# Mutations in a minibinder against a stress-response A/B barrel protein

The target was a bacterial stress-response A/B barrel domain-containing protein.

Target sequence: MIRHCVFIRFKPTISPAYKAELFNEIDSLKDRLPGMAAVHIGTNVSPEEGMDKGFGDGFIVDFEDSFSRDAYLADPEHRETGARLVAAAEGGIAGILVYDLETDD

Starting binder sequence: GKSREEQRAEVKAELAVLYAEGKRLFAAYFATDDRDLAENGGEPNPENRAYFERLARELAGKIEARRQELRRLR

Every structure and outcome here was computed rather than measured, with each effect drawn from a comparison of predicted complexes.

## F26L

F26, on the binder's first helix, lay against target F67, D70, A71 and A74. With F26L, predicted binding went down sharply. The mutant could not be placed reliably on the target, suggesting that the starting interface depended on the ring's broad surface.

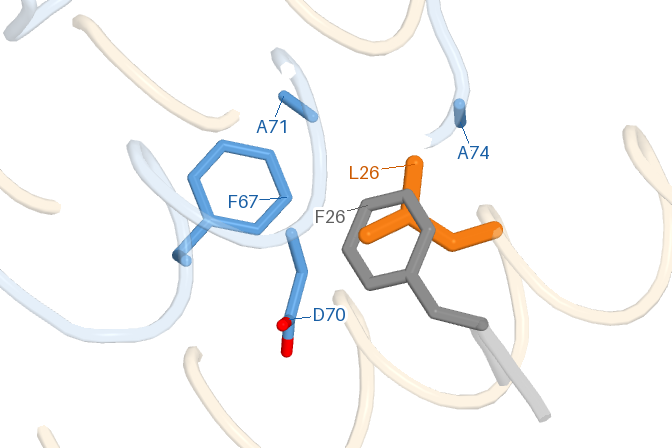
F26L beside target F67, D70, A71 and A74, with the old side chain gray, the new one orange and target residues blue. These views use one predicted model apiece and draw its polar contacts as dashes; only those that persist from model to model count as bonds in the text.

## A56V

Consider A56V, on the binder's second helix, where alanine only grazed target F67. It hurt predicted binding. Valine did pack against F67, so in these surroundings the added bulk may have cost more than the contact repaid.

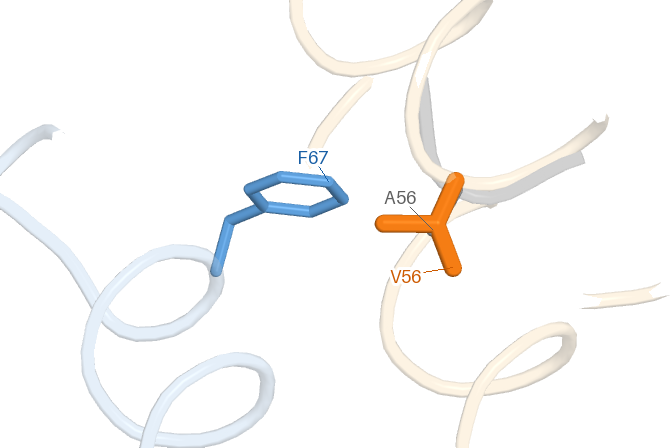
A56V beside target F67.

## E64R

Binder E64, on the second helix, had no stable target partner. Following E64R, the target was predicted to be bound less well than by the running best, still the starting design. Arginine found no partner either, leaving the loss unexplained.

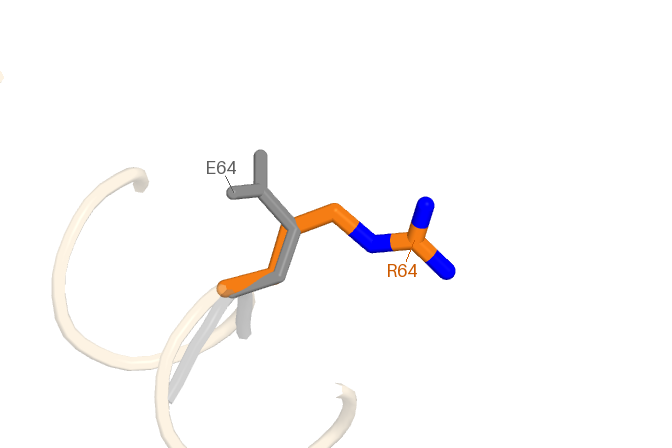
E64R, with no target residue near enough to draw.

## F26T/A56S/I63N

Binder F26, A56 and I63 all met target F67, A56 only lightly, and F26 also covered target D70, A71 and A74. F26T/A56S/I63N seemed to diminish modelled affinity greatly. No dependable complex emerged. Polar side chains probably made a poor enclosure for the target's phenyl ring, though no single mutation could be blamed.

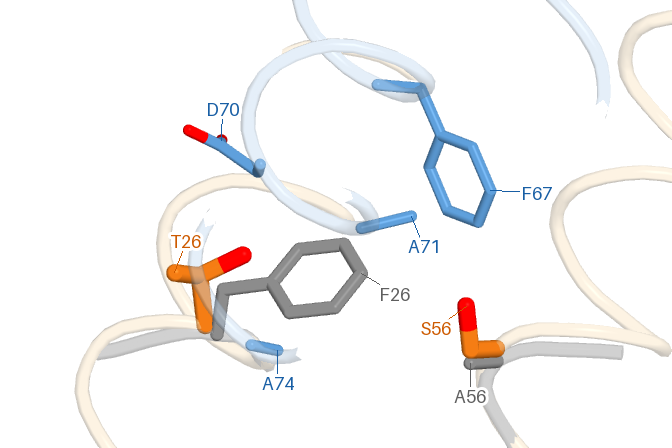
F26T and A56S laid onto the earlier design's pose, with target F67, D70, A71 and A74.

## F30V

On the first helix, binder F30 rested on target L73, A74 and R79. With F30V, predicted binding went up substantially, and this mutant became the running best.

Valine kept target A74 and R79 but released L73. Binder Y29 traded its packing and backbone hydrogen bond at target A74 for packing on target P76, while binder D33 lost its salt bridge to target R79. These contacts alone did not explain the gain; perhaps a smaller side chain let the helix settle more comfortably.

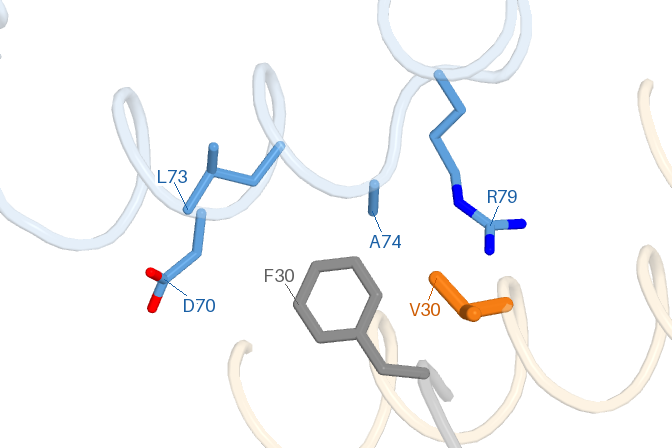
F30V beside target D70, L73, A74 and R79.

## Y29I

Take Y29I, which replaced the first-helix tyrosine now resting on target P76. It hurt predicted binding. Isoleucine met target E80 and A83 instead, the binder shifted, and binder R67 lost its packing and salt bridge with target E64. Aromatic rings stack well on proline, so tyrosine may have helped hold the alignment.

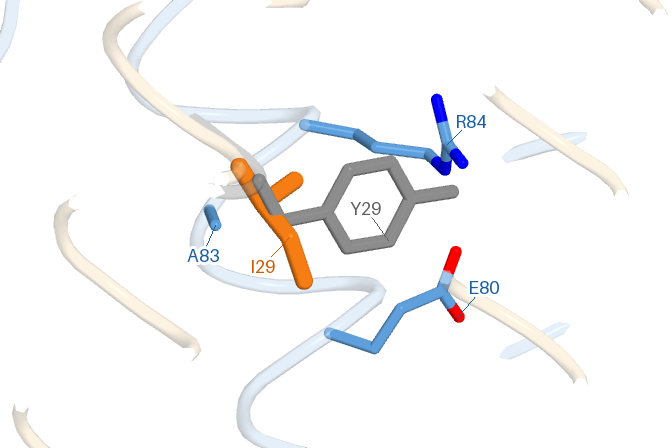
Y29I with target E80, A83 and R84, the old binder laid onto the new pose.

## D33L

Binder D33, on the first helix, just brushed target P76. Following D33L, the target was expected to be bound more weakly than by the running best. The binder sat differently, with leucine on target A83, R84 and A87. A new hydrophobic side chain may have favored a competing patch at the expense of the overall fit.

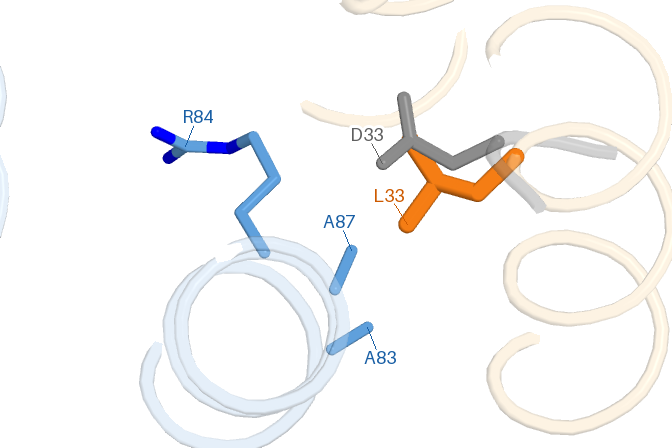
D33L with target A83, R84 and A87, the old binder laid onto the new pose.

## F26A/A56L/A60K

Binder F26 covered target F67, D70, A71 and A74, while binder A60 and, faintly, A56 touched F67. F26A/A56L/A60K appeared to diminish predicted affinity severely, and the binder's placement became uncertain. Hollowing one side of the pocket around target F67 while crowding the other was a plausible cause, but the effects could not be separated.

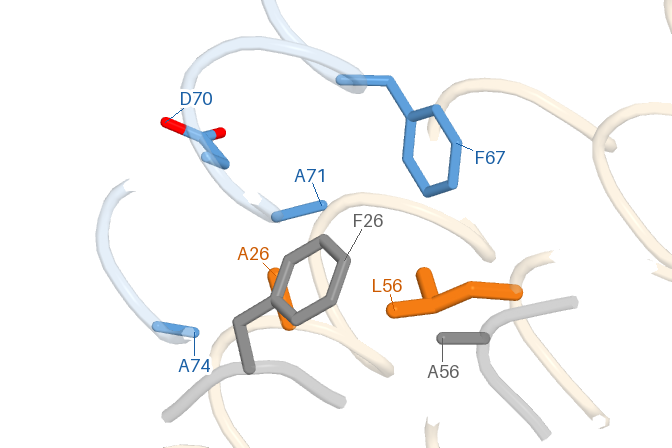
F26A and A56L beside target F67, D70, A71 and A74.

## R67P

Binder R67, on the second helix, packed against target E64 and formed salt bridges with target E64 and D65. With R67P, computed binding went down. Proline made no lasting contact. It lacks both a positive charge and the backbone NH that a helix uses, and either could have mattered.

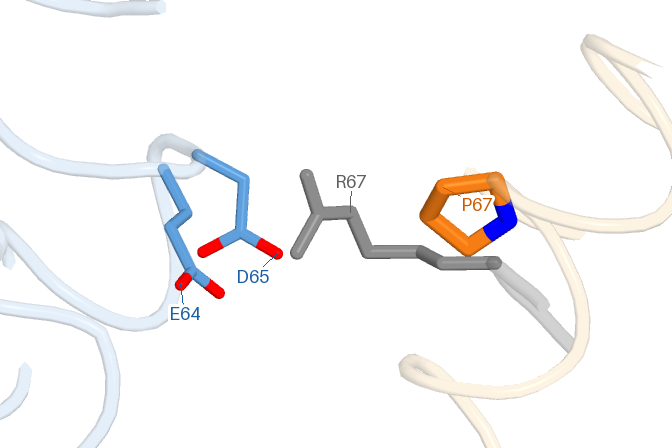
R67P beside target E64 and D65.

## L59W

Now consider L59W, at a second-helix leucine that leaned on target F67. It hurt predicted binding badly. No trustworthy arrangement was found, possibly because tryptophan was too large for the space beside F67.

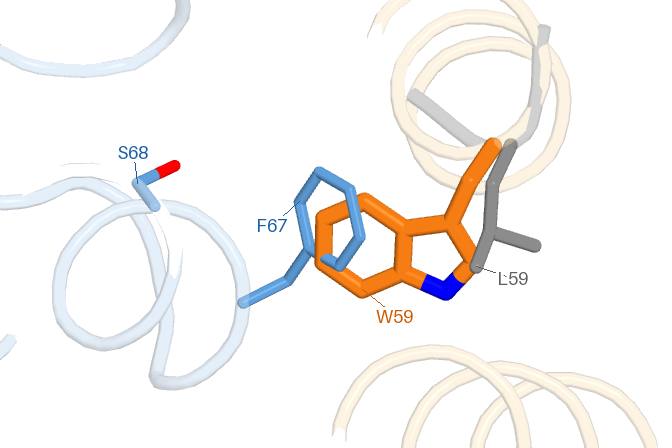
L59W laid onto the earlier design's pose, with target F67 and S68.

## A56V on the F30V background

Binder A56 still only skimmed target F67. Following A56V, the target was predicted to be bound better than by the running best, and the mutation was carried forward.

This time valine packed against target P34. Binder D33 settled on target P76, and binder R49 and E53 gained salt bridges to target E80 and R32, respectively. The same mutation had lowered predicted binding with F30 present, so F30V probably altered the seating enough to give valine a useful place.

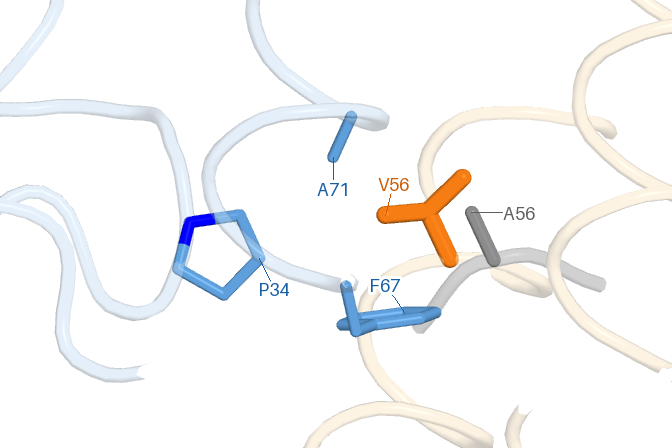
A56V beside target P34, F67 and A71.

## V56I

Binder V56 now sat against target P34. V56I seemed to leave modelled affinity intact, and valine stayed. Isoleucine reached both target P34 and F67, but the extra contact apparently added little.

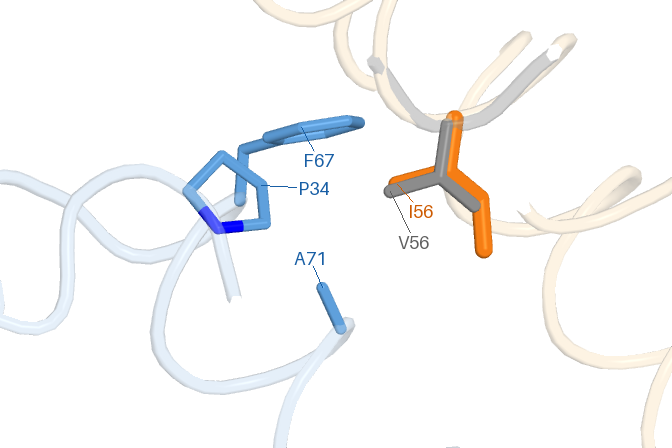
V56I beside target P34, F67 and A71.

## F26L/P46E/E64R

Binder F26 still covered target F67, D70, A71 and A74. On the second helix, P46 had no regular partner, and binder E64 lay near the like-charged target E64. With F26L/P46E/E64R, predicted binding went up, and all three mutations entered the running best.

Leucine kept the ring's partners, E46 made no stable contact, and binder R64 formed a salt bridge with target E64. Binder V56 gained target F67, while binder V30 lost target R79 and binder R67 gave up its packing and salt bridge with target E64. Turning repulsion into attraction may have helped, but no mutant isolated that effect here. F26L and E64R had each fared poorly in the starting design, so their value seemed to depend on the surrounding sequence.

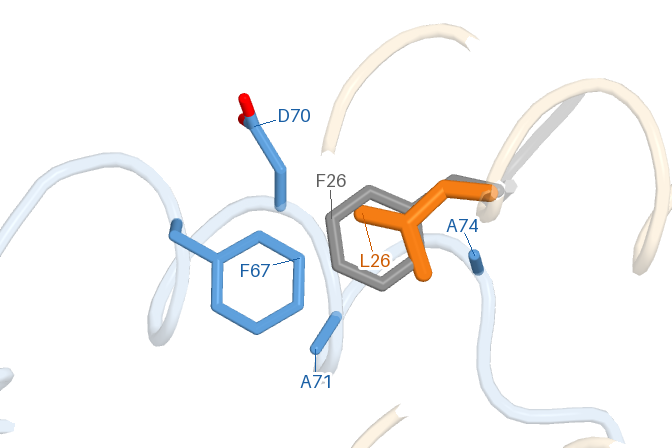
F26L beside target F67, D70, A71 and A74.

## V11I

Take V11I, at a first-helix position with no consistent target contact. It did not appreciably change predicted binding and was not kept. Isoleucine also stayed clear of the target, which likely explained the indifference.

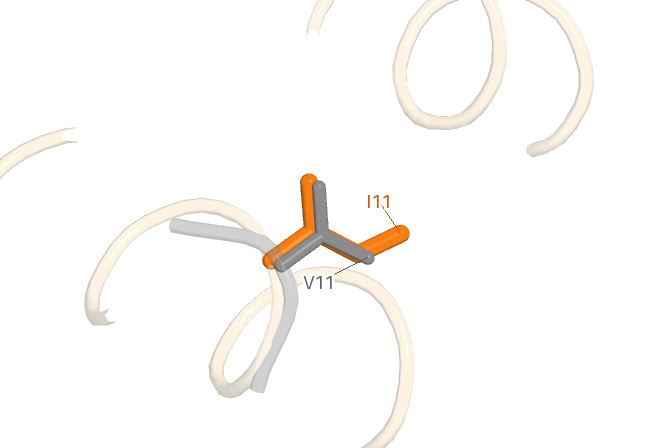
V11I, with no target residue near enough to draw.

## V30W/D34W/V56M

Binder V30 touched target A74, binder D34 on the same helix paired with target R79, and binder V56 met target P34 and F67. Following V30W/D34W/V56M, the target was predicted to be bound far worse than by the running best. The complex could not be modelled with confidence. Renewed bulk at position 30 and the loss of D34's charge were plausible causes, though methionine could also have contributed.

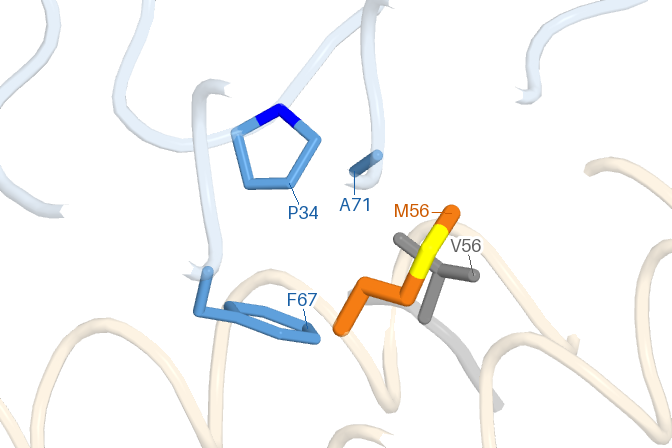
V56M beside target P34, F67 and A71.

## A20E

Binder A20, on the first helix, made no lasting contact with the target. A20E appeared to leave predicted affinity intact, and alanine was retained. Glutamate found no partner, so its charge presumably had little bearing on the interface.

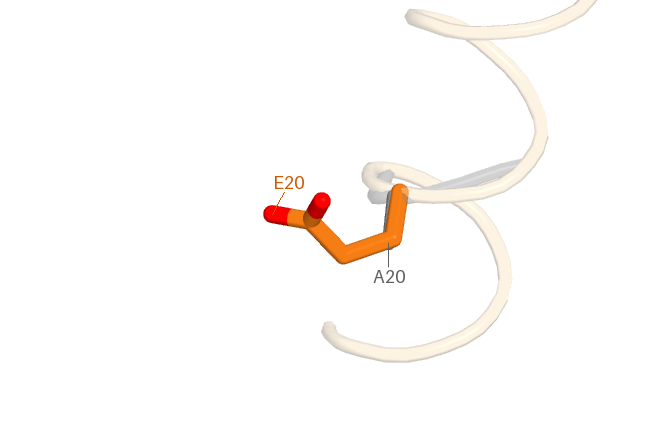
A20E, with no target residue near enough to draw.

## V56I on the F26L/P46E/E64R background

In the running best, binder V56 touched both target P34 and F67. With V56I, predicted binding stayed about level, and valine was kept. Isoleucine held the same partners, although binder R49 lost its salt bridge to target E80. Either branched side chain seemed adequate here.

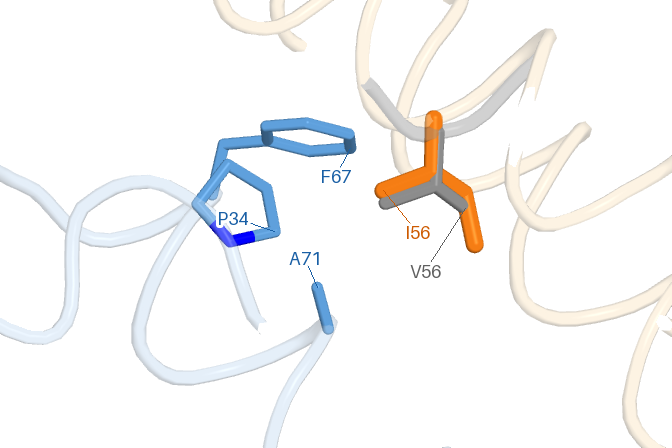
V56I beside target P34, F67 and A71.

## What this target wants from a binder

The best design carried F26L/F30V/P46E/A56V/E64R and was predicted to bind far better than the starting design.

Its sequence: GKSREEQRAEVKAELAVLYAEGKRLLAAYVATDDRDLAENGGEPNEENRAYFERLVRELAGKIRARRQELRRLR

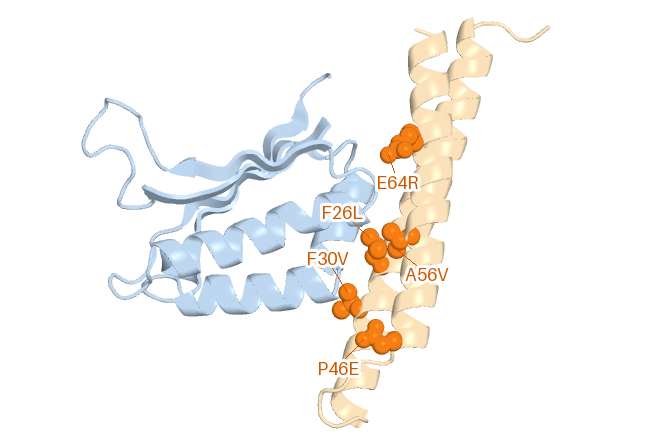
The whole final complex, with the target pale blue, the binder pale orange and side chains that differ from the start as orange spheres.

The predictions favored a hydrophobic enclosure for target F67, built from binder Y19, L26, V56, L59, A60 and I63, with V56 and A60 also covering target P34. Fit seemed to matter more than bulk. Position 30 did much better with valine than phenylalanine, and with that change in place, position 56 suited valine or isoleucine. Position 26 favored a sizeable hydrophobic residue, though leucine served only alongside the other retained mutations.

Around this core, the favored design kept binder Y29 on target P76 and a hydrogen bond from binder Y19 to target D65. It also matched charges: acidic binder D34 and E53 paired with target R79 and R32, and basic binder R49 and R64 with target E80 and E64. Binder R67 hydrogen-bonded to the backbone of target E64.

The predictions argued against tryptophan at binder position 59, proline at 67, isoleucine at 29 and leucine at 33, and against combinations that made the core polar, hollow or crowded. The substitutions at positions 11 and 20, which did not engage the target, made little difference.